# Nanobody variants against a DUF4189 domain-containing protein from Gordonia

The target is a DUF4189 domain-containing protein from Gordonia, and the binder is a nanobody. Every structure and every outcome below is a model's prediction, and no experiment has yet checked any of them.

Target sequence: MSMKRLIASVGIAAGLITTGAVAPTTPTADAAGTWGAIAWAYNGRAAGGYGSSTPGPAIREAKRRCGPQCGYFTFHDSCGAIAYQFSYGYNERRTRIARVWGYPSHRSARQAARNRLGWVTRVNSVCSWG
Starting binder sequence: QVQLQESGGGLVQAGGSLRLSCVASGRSISGFTMVWFRQAPGKERKFVAAILLSDTSYAESVKGRFTISRDNAKNTVHLQMNSLKPEDTAVYYCHSLDRPSRARYWGKGTQVTVSS

Modelled complex:
Amino acid sequence: MSMKRLIASVGIAAGLITTGAVAPTTPTADAAGTWGAIAWAYNGRAAGGYGSSTPGPAIREAKRRCGPQCGYFTFHDSCGAIAYQFSYGYNERRTRIARVWGYPSHRSARQAARNRLGWVTRVNSVCSWG
Amino acid sequence: QVQLQESGGGLVQAGGSLRLSCVASGRSISGFTMVWFRQAPGKERKFVAAILLSDTSYAESVKGRFTISRDNAKNTVHLQMNSLKPEDTAVYYCHSLDRPSRARYWGKGTQVTVSS
Repeated sequence: MSMKRLIASVGIAAGLITTGAVAPTTPTADAAGTWGAIAWAYNGRAAGGYGSSTPGPAIREAKRRCGPQCGYFTFHDSCGAIAYQFSYGYNERRTRIARVWGYPSHRSARQAARNRLGWVTRVNSVCSWG
Repeated sequence: QVQLQESGGGLVQAGGSLRLSCVASGRSISGFTMVWFRQAPGKERKFVAAILLSDTSYAESVKGRFTISRDNAKNTVHLQMNSLKPEDTAVYYCHSLDRPSRARYWGKGTQVTVSS
């Protein structure tokens, strides 16, 4: 029965009355959810990873696609985005970068990153669930 | 600080409908990213739907059948589930994320069982 749960401690459906049992947070304790990551470089290269129960695998996939020197950021059970604004003056390039997380969709994450910069040259998004 | 309580689960025939509710207490969730997840026996917890303000997203497997919505006056998020299939059988969890603080809260879950 059930529900796993666990059995052991841990299982199905039918609820058990457990005295002195675990606090009401037990379901949340075993519900790690999924992680996403965006790896990025100042030159505009960016890549993502997602779908892992801990942050490491998402980071590794993002960096594998971006490059080992890329920086990164992570987010849990949500979407993140990175946006770049490249503008060129005489003899120089200026780079502004916005990084956002905690959004429910690719669209909202990208829009939030755009809003931070006003206009963007590139924008990428990743949701922890794909 | 925030407590989430799901309700509305139960047993339903394939093709039927259910409406889940997630009532929050402690603080207003109007600015939080709210997410429904589900977990079938022996499987990993999977994303179902998310909402922040009016922006929504859905897992591909539920698009067109499920609708997430929010009622800020009641501090509640809903999941309307139509055209239910046996593979929708799972415990459904409500999750809230306060983006600035990164605080996250989970409900205890509500069972949905779809019989064929």

## 1. R102E

The first variant carries R102→E, in CDR3 of the binder. Computed binding goes down relative to the starting design, which stays the running best. In that design, binder R102 packs against W101, on a strand of the target. The replacement E102 forms a hydrogen bond to the same tryptophan, and binder R45 gains one to the backbone of target A31, while the modelled pose shifts. The new hydrogen bonds evidently do not compensate. A likely reason is the swap of a long, positively charged side chain for a shorter, negative one.

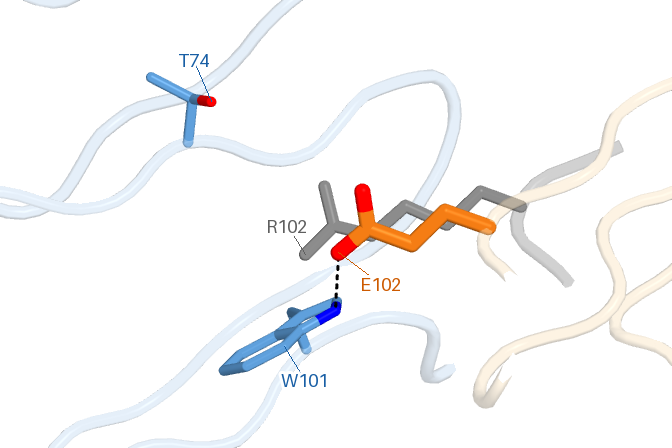
Close-up of R102E with target residues T74 and W101; the old side chain is gray, the new one orange and the target's residues blue. In every panel, a dashed line is a polar contact in that particular model; only those that persist from model to model count as bonds in the text.

## 2. T33L

Here the replacement is T33→L, in CDR1 of the binder. Computed binding goes up, and L33 is carried forward in the new running best. The original T33 makes a hydrogen bond to the backbone of target G102 and packs on target P104. L33 gives up the hydrogen bond but packs on S78, G102, Y103 and P104 of the target. The pose shifts: binder S57 now packs on P104, whereas binder D55 loses hydrogen bonds to S105 and S108, and binder L97 leaves G102. The gain probably reflects the broader nonpolar contact that leucine offers.

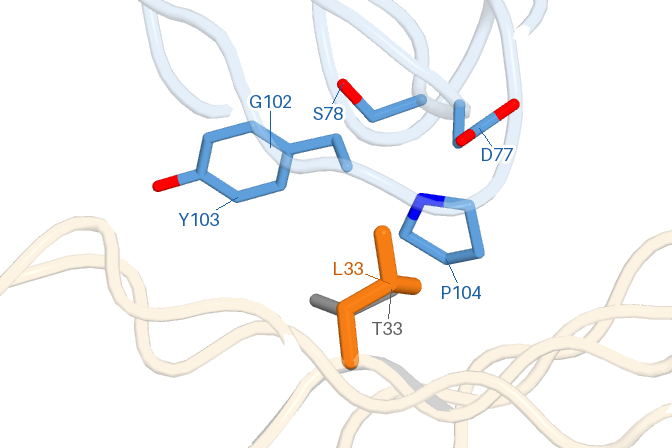
Close-up of T33L, with the old binder laid onto the new pose and target residues D77, S78, G102, Y103 and P104 drawn.

## 3. L33Y

This variant revisits the same CDR1 position with L33→Y. Computed binding goes down sharply, so L33 stays in the running best. Leucine there touches target residues S78, G102, Y103 and P104. With tyrosine, the model no longer settles on a placement it trusts, so no new contacts can be read. Tyrosine is larger than leucine and carries a polar hydroxyl group; its bulk may be more than this closely surrounded position can hold.

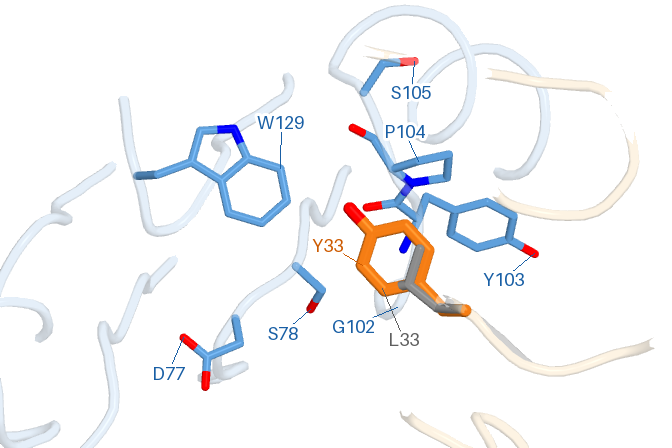
Close-up of L33Y, with the variant laid onto the earlier design's pose and target residues D77, S78, G102, Y103, P104, S105 and W129 drawn.

## 4. R102Q

The replacement R102→Q returns to CDR3, now alongside L33. Computed binding goes down, and the running best keeps its arginine. Binder R102 packs on target W101; Q102 makes only marginal contact with it. The pose also moves, and two contacts elsewhere disappear: binder L33 no longer packs on target G102, nor binder S57 on target P104. Glutamine is polar like arginine but shorter and uncharged, which may explain why it holds the tryptophan less well.

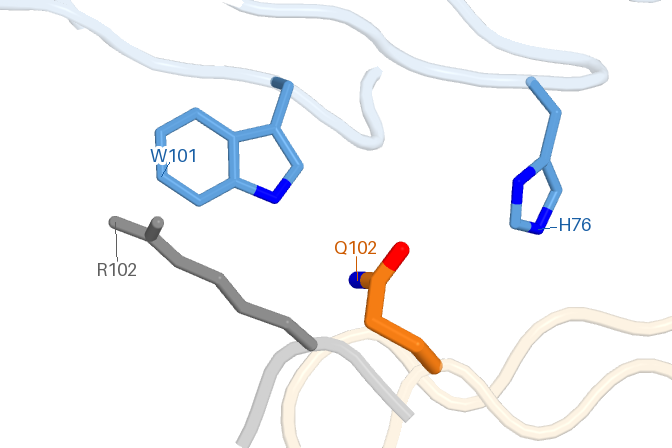
Close-up of R102Q with target residues H76 and W101.

## 5. L33N

In this variant the CDR1 replacement is L33→N. Computed binding falls by a large margin, and the running best is unchanged. The leucine being replaced packs on S78, G102, Y103 and P104 of the target. Asparagine leaves the model without a convincing bound arrangement, so its contacts cannot be compared one by one. Asparagine's polar amide is a poor substitute for leucine's nonpolar surface, and that is the probable source of the loss.

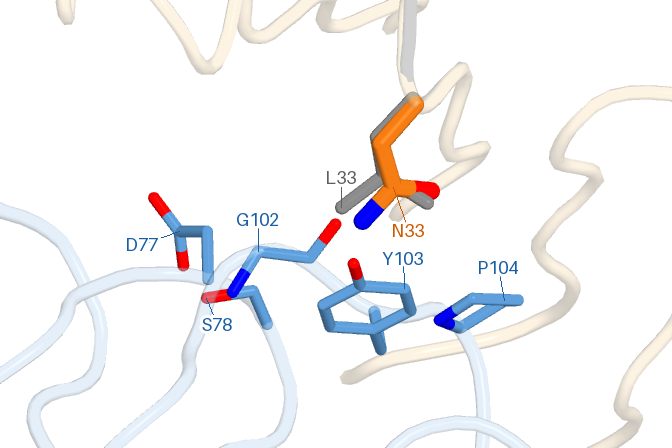
Close-up of L33N, with the variant laid onto the earlier design's pose and target residues D77, S78, G102, Y103 and P104 drawn.

## 6. L97F

The replacement L97→F enlarges a nonpolar side chain in CDR3 of the binder. Computed binding goes down, so L97 is retained. In the running best, binder L97 packs on target W101. F97 packs on the neighboring target residue G102 instead, the pose shifts, and binder S57 loses its packing on target P104. Both side chains are nonpolar, so greasiness alone does not separate them; the greater size of phenylalanine may be what displaces the binder.

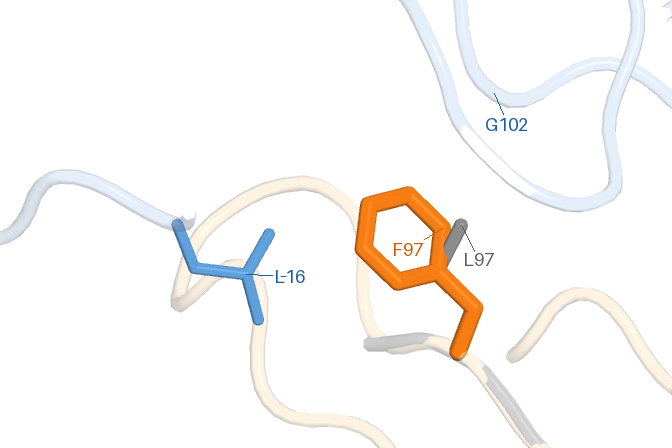
Close-up of L97F, with the old binder laid onto the new pose and target residues L16 and G102 drawn.

## 7. R99P

This variant makes the CDR3 replacement R99→P. Computed binding goes down, and arginine remains in the running best. Binder R99 packs on target residues G102 and Y103 and also makes a hydrogen bond to Y103, although it sits near the target's like-charged R116. P99 keeps only the packing on G102, in a shifted pose. Proline relieves the unfavorable charge pairing, but its short, nonpolar side chain cannot replace arginine's reach or its hydrogen bond, which probably matters more.

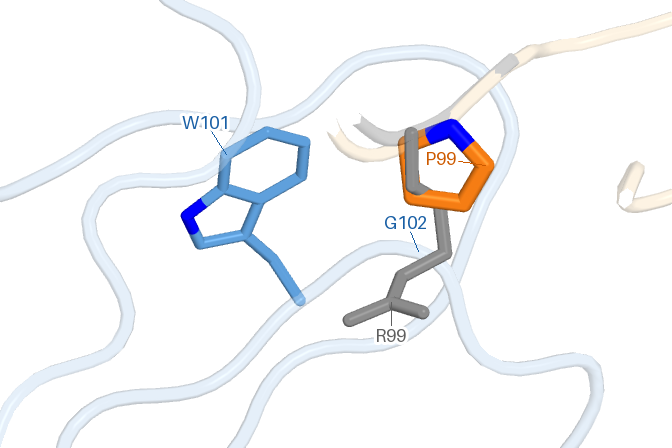
Close-up of R99P, with the old binder laid onto the new pose and target residues W101 and G102 drawn.

## 8. L33S

Serine is the next side chain placed in CDR1, as L33→S. Computed binding drops steeply, and the running best again keeps leucine. That leucine packs against four target residues: S78, G102, Y103 and P104. For S33 the model offers no dependable pose, leaving no contacts to interpret. Serine is both small and polar, so the likely problem is the loss of nonpolar surface.

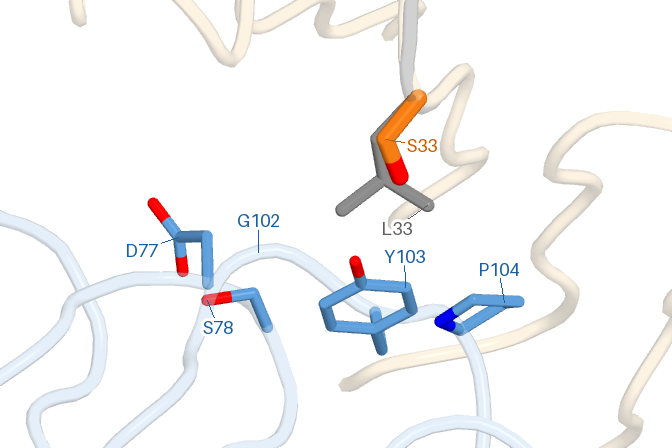
Close-up of L33S, with the variant laid onto the earlier design's pose and target residues D77, S78, G102, Y103 and P104 drawn.

## 9. R104G

The replacement R104→G strips a CDR3 position of its side chain. Computed binding goes up, and G104 joins L33 in the new running best. This happens despite evident local losses: binder R104 packs on and hydrogen-bonds to target H76 and forms a salt bridge with target D77, while G104 only grazes T25 and H76. In the shifted pose, binder V35 gains packing on target W129, and the backbone of binder R102 gains a hydrogen bond to H76. Removing the bulky arginine may give the binder room to settle differently, though the contacts alone do not prove it.

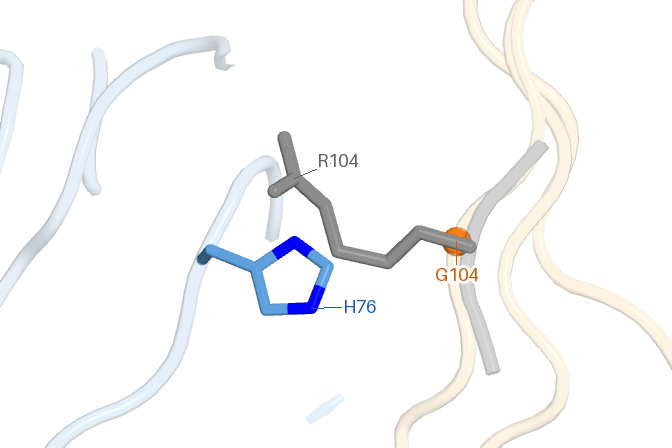
Close-up of R104G, with the old binder laid onto the new pose and target residue H76 drawn.

## 10. S57V

In CDR2, the variant carries S57→V. Computed binding goes down by a wide margin, so S57 stays. The serine side chain makes a hydrogen bond to the backbone of target P104 and packs on P104 and S105. V57 retains the packing on both residues but cannot form the hydrogen bond. The pose shifts, binder R45 picks up packing on target A32, and binder V35 loses its contact with target W129. Since valine preserves the local packing, the missing hydrogen bond is a reasonable suspect.

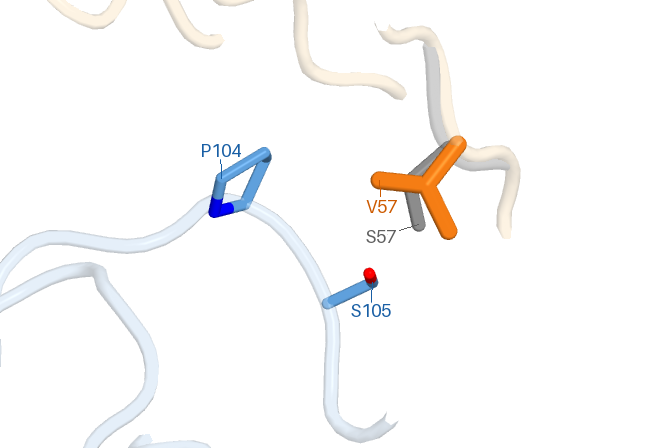
Close-up of S57V, with the old binder laid onto the new pose and target residues P104 and S105 drawn.

## 11. Y58W

The neighboring CDR2 replacement is Y58→W. Computed binding stays about the same, and the running best is left as it was. Neither Y58 nor W58 makes a steady contact with the target, although the modelled pose shifts somewhat. Exchanging one large aromatic side chain for another has little consequence here, as might be expected for a position that does not directly engage the target.

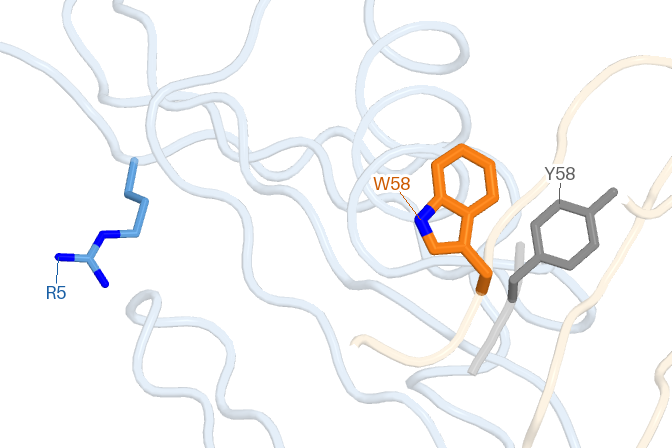
Close-up of Y58W with target residue R5.

## 12. A50F

This variant introduces a much larger side chain in CDR2, A50→F. Computed binding falls heavily, and A50 is kept. The alanine packs on target P104, in a loop of the target. With phenylalanine, the model cannot place the binder with confidence, so the fate of that contact is unknown. The simplest inference is crowding: a small side chain fits against the proline, and a large aromatic ring probably does not.

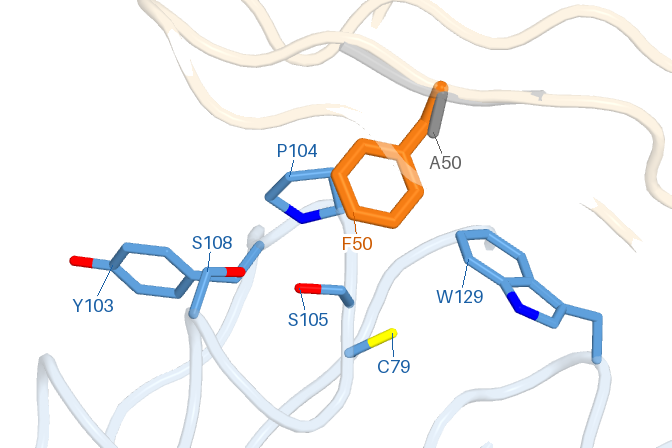
Close-up of A50F, with the variant laid onto the earlier design's pose and target residues C79, Y103, P104, S105, S108 and W129 drawn.

## 13. S57W

The replacement S57→W tests a large aromatic side chain at the CDR2 serine. Computed binding goes down markedly, and the running best does not change. Binder S57 hydrogen-bonds to the backbone of target P104 while packing on P104 and S105. W57 yields no pose that the model supports. Tryptophan is far bulkier than serine and cannot reproduce its hydroxyl group, so size and lost chemistry may both contribute; this variant does not separate them.

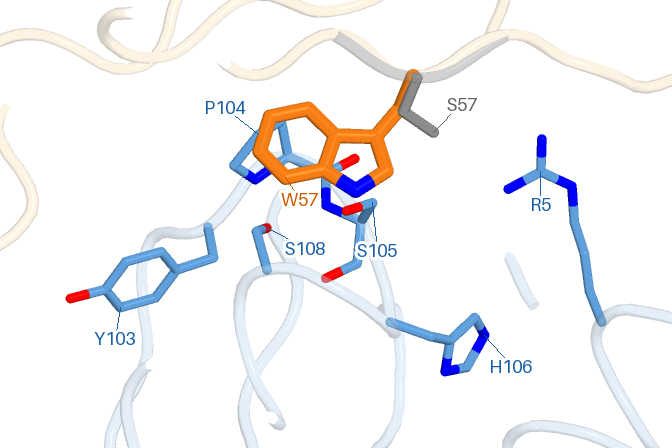
Close-up of S57W, with the variant laid onto the earlier design's pose and target residues R5, Y103, P104, S105, H106 and S108 drawn.

## 14. R102I

Position 102 in CDR3 now receives isoleucine, R102→I. Computed binding goes down a great deal, and arginine remains. In the running best, the R102 side chain makes a hydrogen bond to the backbone of target T74, and the residue's backbone makes another to target H76. I102 has no steady contact with the target. The pose shifts, and new packing of binder R45 on target A31 does not make up the difference. Isoleucine's uncharged, nonpolar side chain cannot form arginine's hydrogen bond, a likely part of the loss.

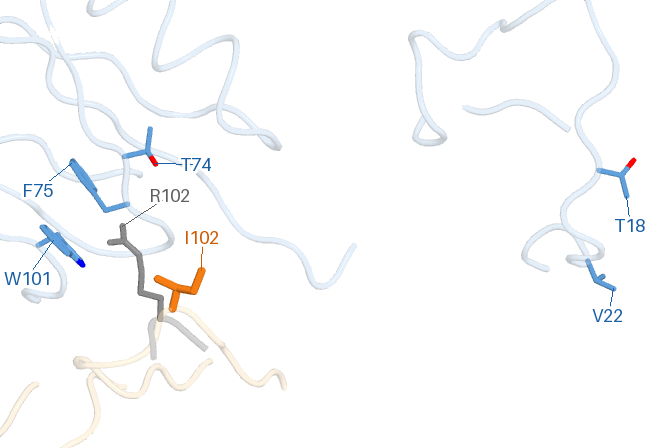
Close-up of R102I with target residues T18, V22, T74, F75 and W101.

## 15. F32N

The CDR1 replacement F32→N exchanges an aromatic side chain for a polar one. Computed binding goes up, and N32 joins L33 and G104 in the new running best. Neither F32 nor N32 steadily touches the target, so the effect must be indirect. As the pose shifts, binder R99 gains a hydrogen bond to the backbone of target G102. That extra bond may contribute, but the contacts do not show how position 32 brings it about.

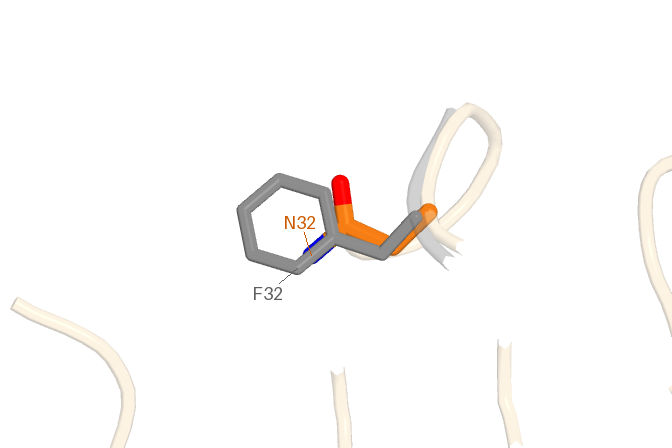
Close-up of F32N, where no target residue is close enough to be drawn.

## 16. R102F

This variant carries R102→F in CDR3. Computed binding goes down, and R102 is retained. The arginine side chain makes a hydrogen bond to the backbone of target T74 and packs on target W101, while its backbone makes a hydrogen bond to target H76. F102 keeps the backbone hydrogen bond and packs on F75, H76 and W101. Even so, the T74 bond is gone, the pose moves, and binder V35 loses its packing on target W129. Added aromatic contact apparently does not offset the loss of arginine's polar, charged group.

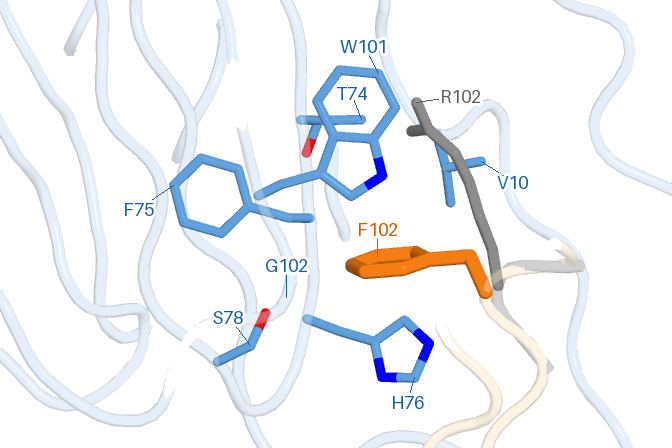
Close-up of R102F, with the old binder laid onto the new pose and target residues V10, T74, F75, H76, S78, W101 and G102 drawn.

## 17. L52F

In CDR2, L52→F replaces one nonpolar side chain with a larger one. Computed binding goes down, so leucine stays in the running best. Both L52 and F52 pack on target residues Y103 and P104, and binder D55 even gains packing on target S108 as the pose shifts. The listed contacts therefore do not explain the decline. Phenylalanine's extra bulk may fit less comfortably, but that remains a tentative reading.

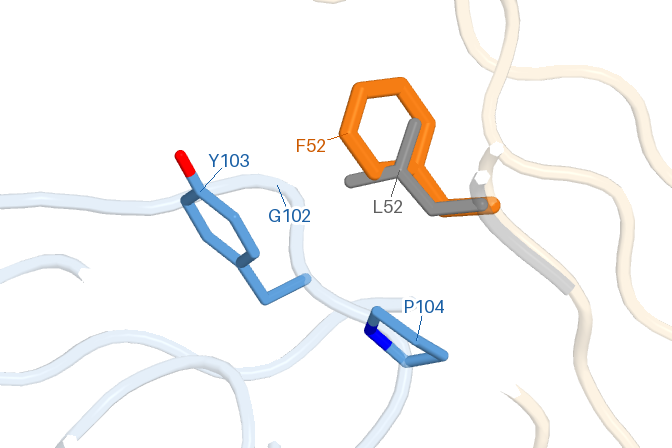
Close-up of L52F with target residues G102, Y103 and P104.

## 18. I51P

The replacement I51→P places a proline in CDR2. Computed binding goes down severely, and I51 is kept. Isoleucine makes only slight contact with target P104, so little direct interaction is at stake. Nevertheless, the model finds no reliable pose for the proline variant. Proline restricts the backbone more than isoleucine does, so the harm may come from disturbing the binder's own loop rather than from a lost contact.

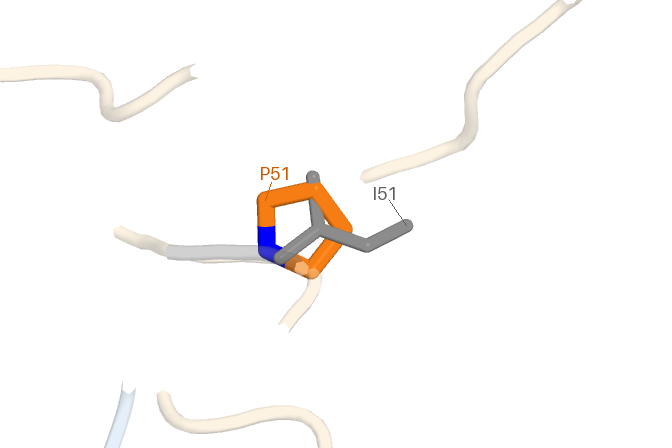
Close-up of I51P, with the variant laid onto the earlier design's pose and no target residue close enough to be drawn.

## The final design

The overall best design combines T33→L + R104→G + F32→N, and its computed binding is far above that of the starting design. Its modelled interface is a confident one.

Final binder sequence: QVQLQESGGGLVQAGGSLRLSCVASGRSISGNLMVWFRQAPGKERKFVAAILLSDTSYAESVKGRFTISRDNAKNTVHLQMNSLKPEDTAVYYCHSLDRPSRAGYWGKGTQVTVSS

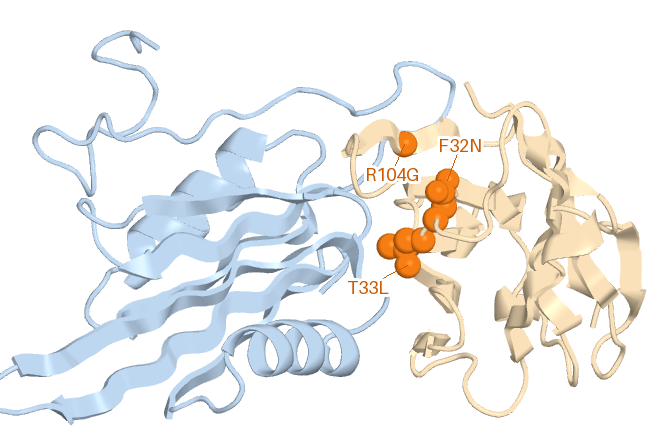
The whole final complex, with the target pale blue, the binder pale orange and the side chains that differ from the start shown as orange spheres.

## What this target wants from a binder

The predictions favor a mostly nonpolar contact surface around target residues G102, Y103, P104 and W129, supplemented by a few well-placed hydrogen bonds. Binder position 33 is central: leucine fares better than threonine, and tyrosine, asparagine and serine all fare far worse. A medium-sized, nonpolar side chain is the favored choice there.

Around target P104, the predictions call for restraint in size. Position 50 favors alanine over phenylalanine, and position 52 favors leucine over phenylalanine, though the contacts do not explain the latter preference. Position 57 favors serine, whose side chain can both pack and hydrogen-bond; valine loses the bond, and tryptophan loses the confident pose. In CDR3, position 97 likewise favors leucine over phenylalanine.

Arginine is favored at two CDR3 positions. R99 combines packing on target G102 and Y103 with hydrogen bonds, which proline cannot supply. At position 102, glutamate, glutamine, isoleucine and phenylalanine all lower computed binding, so neither polarity nor nonpolar bulk alone seems to replace arginine's long, charged side chain. Yet arginine is not favored everywhere: at position 104, glycine does better despite surrendering a salt bridge and a hydrogen bond. Counting local contacts can therefore mislead.

Some positions matter without touching the target. Asparagine is favored over phenylalanine at position 32 for reasons the contacts leave open, while position 58 accepts tyrosine or tryptophan about equally. Proline at position 51 is best avoided. Binder residues V35, F37, F47 and W106 also supply nonpolar contacts in the final model, V35, F37 and F47 on target W129 and W106 on target P27 and D77, but no replacement tests them, so their importance remains an inference.